The target is the tail terminator protein from Caudoviricetes.

Target sequence: MDRRLQLHEILKALVPNVYFQQPPSNGMTYPCIVYKRDAEDTNHANNSVYRSKKRYQVEVIDRNPDSTIPDAVSKLPFCSFSRFFVVDNLNHDIYNLYF

Starting nanobody, numbered sequentially along the chain: EVQLVESGGGVVQPGGSLRLSCAASGFTFRRYIMSWVRQAPGKGPEWVSSISPSGEYTLYADSVKGRFTISRDNSKNTLYLQMNSLRPEDTALYYCAKEVGFYGNFEYSSQGTLVTVSS

Every structure and binding outcome here comes from computation, and none has been measured.

The first variant makes the binder mutation Phe102→His. The starting design has no reliable pose on the target, so what Phe102 touches is unknown. With histidine in place, the binder is predicted to bind worse. Its pose is also uncertain, leaving no contacts to explain the drop, and the starting design remains the parent, the best design so far.

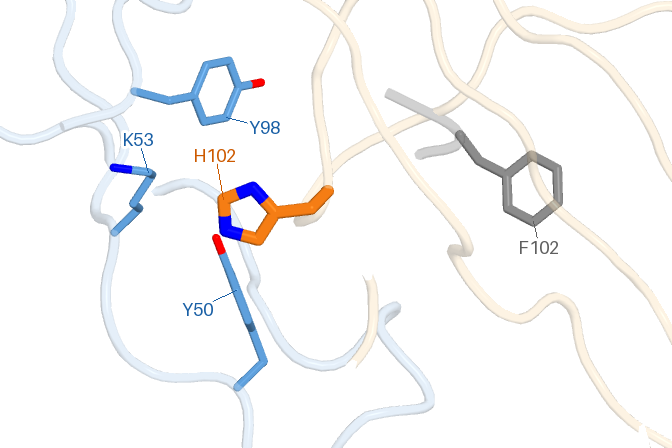
Phe102→His near target Tyr50, Lys53 and Tyr98, with the old binder laid onto the new pose, the old side chain gray, the new one orange and target residues blue. Here and below, any dashes link polar atoms that lie close in one sampled model; only those that persist from model to model count as bonds in the text.

Next, consider Tyr57→Arg, which trades a binder ring with no known contacts for a flexible, positively charged side chain. It worsens predicted binding. The binder still cannot be placed with confidence, so the cause is unclear, and Tyr57 stays.

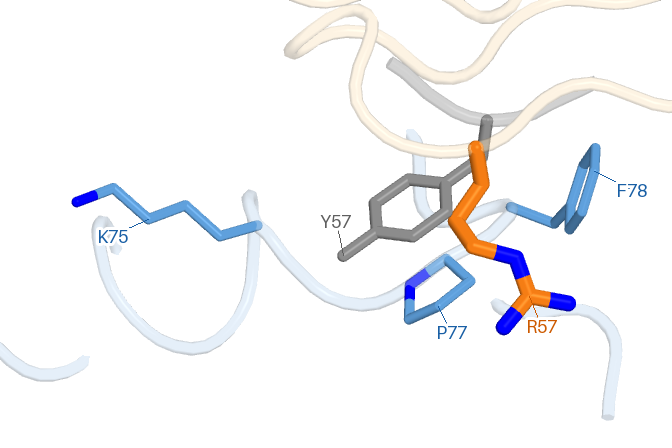
Tyr57→Arg beside target Lys75, Pro77 and Phe78.

Ile33→Thr puts a smaller, more polar residue at another binder position whose partners are unknown. Computed against the parent, the outcome is negative for binding. No trustworthy pose emerges to say why, and the mutation is dropped.

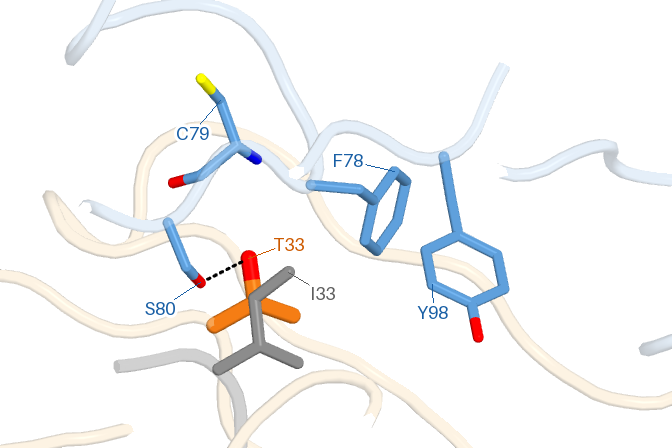
Ile33→Thr with target Phe78, Cys79, Ser80 and Tyr98.

Val100→Tyr replaces a small, branched binder side chain, also without assignable contacts, with a ring tipped by a hydroxyl. With this mutation, the binder is predicted to bind far better. It now has a defined pose, in which Tyr100 rests against target Tyr50, Lys53 and Tyr98 and hydrogen-bonds to the backbone of Tyr50. The ring probably supplies a broad surface for the target's rings and lysine chain, while the hydrogen bond helps fix its position. This variant becomes the parent.

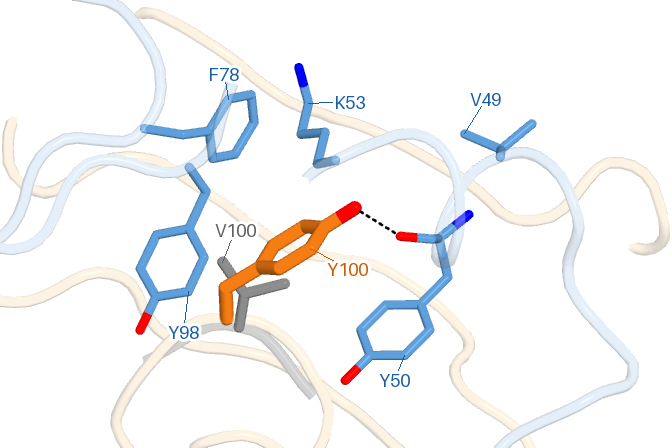
Val100→Tyr among target Val49, Tyr50, Lys53, Phe78 and Tyr98.

Tyr103→Phe removes the hydroxyl from a binder residue that lies against target Glu40, Asp41, Arg55 and Tyr98. The change weakens modelled binding. Phe103 keeps all those partners except Glu40, and binder Leu59 picks up target Val49, but binder Tyr100 loses its hydrogen bond. A polar tip may suit this charged patch better than a bare ring, so the parent keeps what looks like a useful hydroxyl.

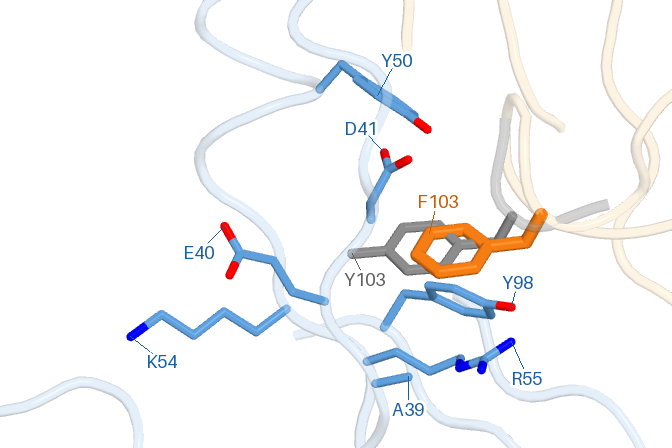
Tyr103→Phe near target Glu40, Asp41, Arg55 and Tyr98.

Glu99→Val alters a binder residue that hydrogen-bonds to target Ser80 and Tyr98 and also leans on the latter. Against the parent, the computed outcome is strongly negative for binding. The variant has no dependable pose and is discarded. Valine's side chain cannot accept hydrogen bonds, which is a likely reason.

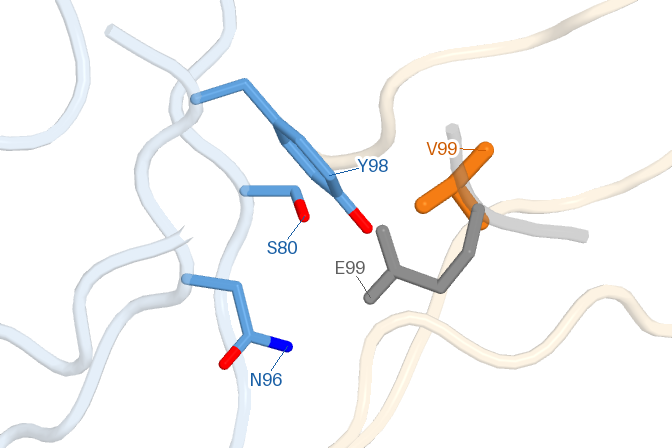
Glu99→Val with target Ser80, Asn96 and Tyr98.

Tyr100→Ile exchanges the binder ring that meets target Tyr50, Lys53 and Tyr98 for a branched hydrocarbon. With isoleucine there, binding is expected to be far worse. The pose becomes uncertain again, as it is with valine, suggesting that hydrophobicity alone is not enough here.

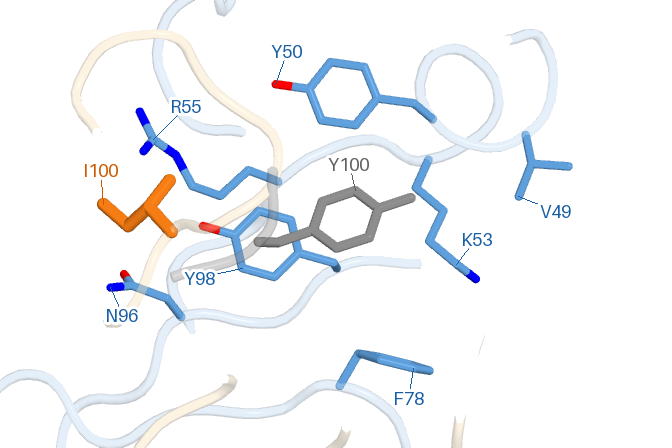
Tyr100→Ile among target Tyr50, Lys53, Phe78 and Tyr98.

Now take Tyr103→Val, which shortens the binder side chain that reaches target Glu40, Asp41, Arg55 and Tyr98. It lowers predicted binding. Val103 makes no lasting contact, probably because it is too short. Although binder Leu59 gains target Val49, binder Glu99 stops packing against target Tyr98 and binder Tyr100 loses its hydrogen bond. The parent stands.

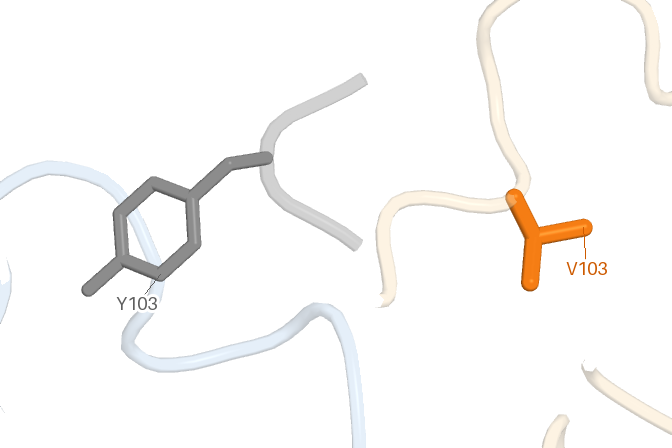
Tyr103→Val, with the old binder laid onto the new pose and no target residue near enough to draw.

Phe102→Val changes a binder residue that sits against target His44 and Tyr50 and hydrogen-bonds to Tyr50 through its own backbone. The computed result is a loss in binding relative to the parent. Val102 only grazes target Thr42 and His44, and binder Glu99 no longer packs against target Tyr98. Phenylalanine, which is retained, seems to offer the large nonpolar face that these target rings favor.

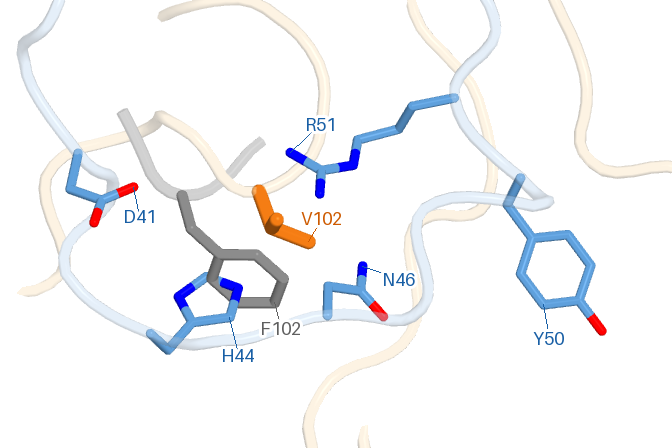
Phe102→Val near target Asp41, His44 and Tyr50.

Tyr100→Leu puts a differently shaped hydrocarbon where the binder's tyrosine touches target Tyr50, Lys53 and Tyr98. With leucine in place, the binder is predicted to bind far worse. Leu100 still reaches both target tyrosines, but misses Lys53 and the hydrogen bond to Tyr50. The backbone of binder Ile33 also loses its hydrogen bond to target Ser80, and binder Glu99 its packing against target Tyr98. Tyr100 may therefore help seat other parts of the binder.

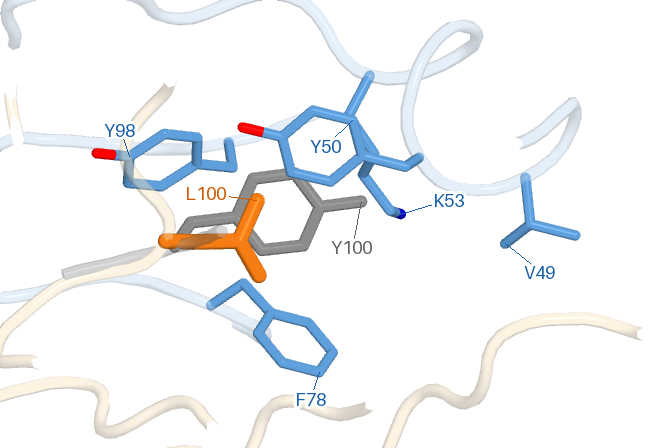
Tyr100→Leu with target Tyr50, Lys53 and Tyr98.

Consider also Tyr100→Gln, which offers those same target partners a polar amide. It sharply reduces modelled binding. Gln100 touches target Tyr98 and hydrogen-bonds to target Tyr50 through its own backbone. Meanwhile, binder Glu99 loses its hold on Tyr98, and binder Phe102 its hydrogen bond to Tyr50. Polarity without the ring appears insufficient too, and Tyr100 stays.

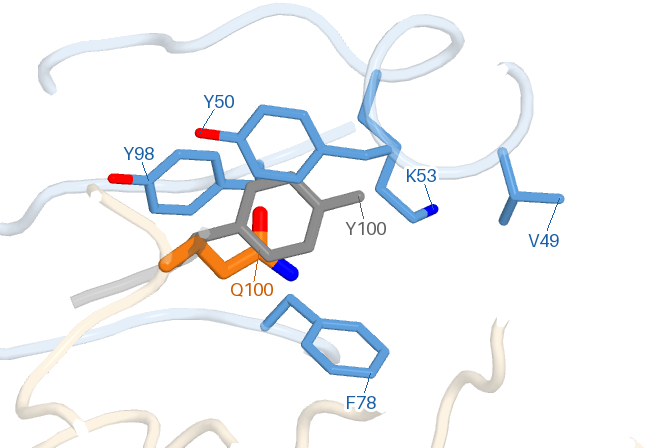
Tyr100→Gln with target Tyr50, Lys53 and Tyr98.

Tyr103→Glu brings a negative charge to the binder position bordering target Glu40, Asp41, Arg55 and Tyr98. Computed against the parent, the outcome is roughly flat for binding. Glu103 forms a salt bridge with Arg55 and still touches Tyr98, while binder Leu59 gains target Val49. The charge pair plausibly makes up for the lost ring. With no clear gain, the parent keeps tyrosine.

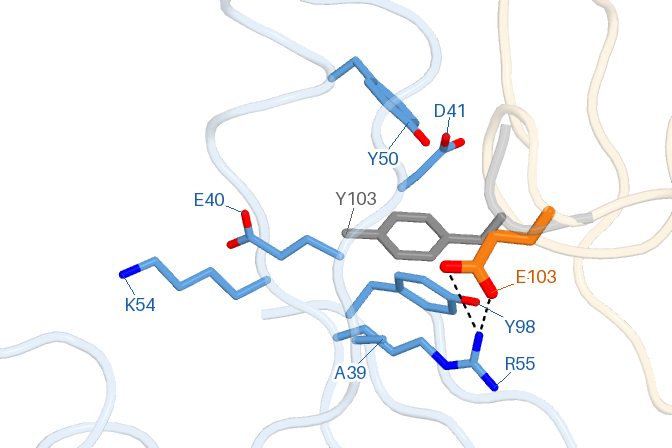
Tyr103→Glu near target Glu40, Asp41, Arg55 and Tyr98.

Tyr57→Val shrinks a binder side chain that rests on target Pro77 and Phe78. With valine there, binding is expected to be far worse. Val57 touches the same residues and binder Ser50 settles against Phe78, but binder Glu99 loses both its hydrogen bond and its packing with target Tyr98. The local contacts do not explain so large a drop, though the ring may help hold the binder at a favorable angle. The mutation is not kept.

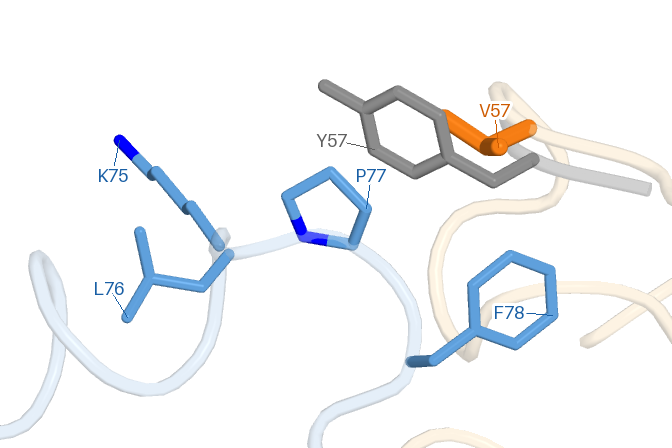
Tyr57→Val beside target Lys75, Leu76, Pro77 and Phe78.

Arg31→Gly strips the side chain from a binder residue that lies against target Phe81 and shares a backbone-to-backbone hydrogen bond with it. The computed effect on binding is strongly negative. No reliable pose remains, and the parent is unchanged. Glycine could still form a backbone bond in principle, so lost packing or added flexibility is the likelier cause.

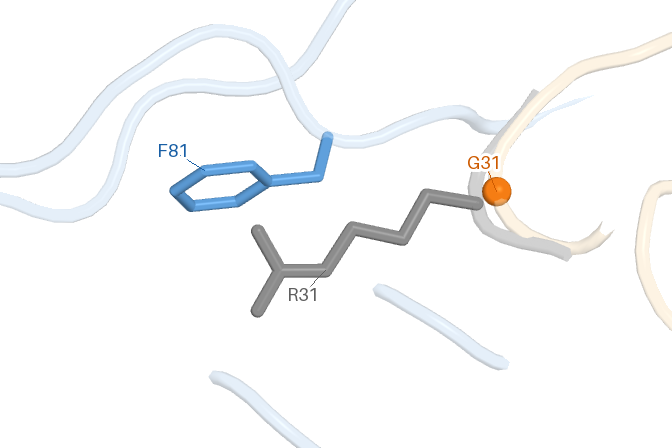
Arg31→Gly next to target Phe81.

Ser50→Leu enlarges a binder residue that only brushes target Phe78. With leucine in place, the binder is predicted to bind far worse. It can no longer be placed confidently, perhaps because there is too little room for the added bulk. Serine stays.

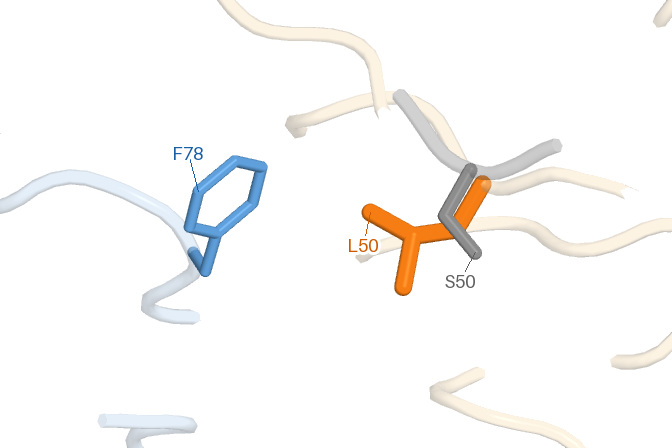
Binder Ser50→Leu next to target Phe78.

Consider Glu107→Asp, which shortens an acidic binder side chain that has no persistent contact with the target. It improves predicted binding. Asp107 makes no persistent contact either, so its contacts cannot explain the gain, though an indirect effect on the loop carrying binder residues 99 to 103 is possible. The mutation is carried forward.

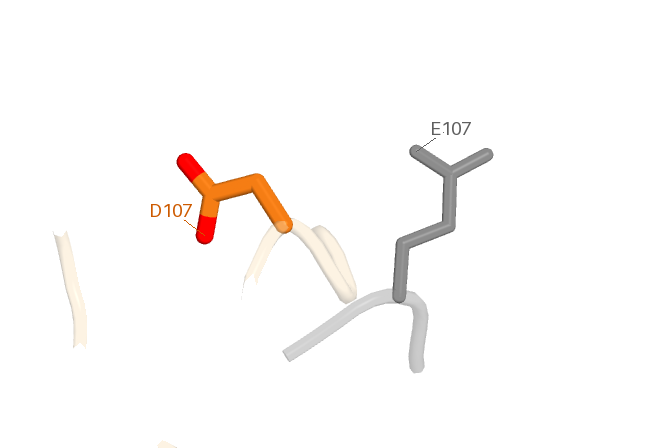
Glu107→Asp, with the old binder laid onto the new pose and no target residue near enough to draw.

The best design overall combines Val100→Tyr and Glu107→Asp. It has a confidently modelled interface and is predicted to bind far better than the starting nanobody.

Final sequence: EVQLVESGGGVVQPGGSLRLSCAASGFTFRRYIMSWVRQAPGKGPEWVSSISPSGEYTLYADSVKGRFTISRDNSKNTLYLQMNSLRPEDTALYYCAKEYGFYGNFDYSSQGTLVTVSS

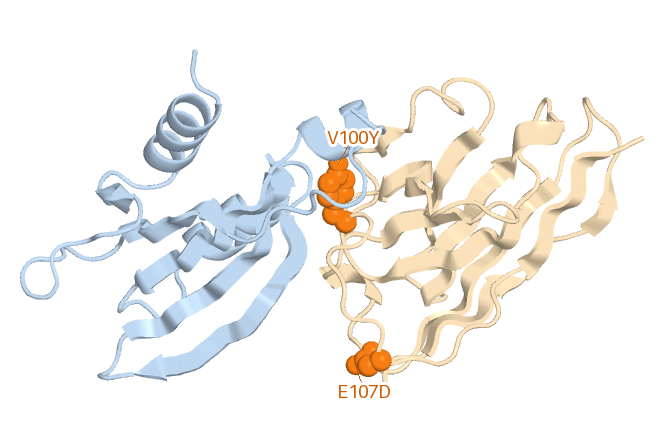
The whole final complex, with the target pale blue, the binder pale orange and the side chains from Val100→Tyr and Glu107→Asp as orange spheres.

Against this target, the predictions favor aromatic packing supported by hydrogen bonds. The clearest preference is for tyrosine at binder position 100, against target Tyr50, Lys53 and Tyr98. On either side of it, they favor glutamate at 99, bonding to target Ser80 and Tyr98, and phenylalanine at 102, against target His44 and Tyr50. Position 103 appears to need reach and a polar end near target Arg55, which either tyrosine or glutamate provides.

Elsewhere, the predictions favor keeping binder Arg31 on target Phe81, binder Tyr57 on target Pro77 and Phe78, and binder Ile33 against target residues 78 to 80 and Tyr98. They also prefer a small serine at binder position 50 and aspartate at 107. Binder Trp47 and Leu59 both touch target Val49 in the final model, but their preferences are untested.

The binder changes they disfavor are swapping the rings at 57, 100, 102 or 103 for aliphatic side chains, putting glutamine at 100, removing the polar ends at 99 or 103, introducing glycine at 31 and adding bulk at 50.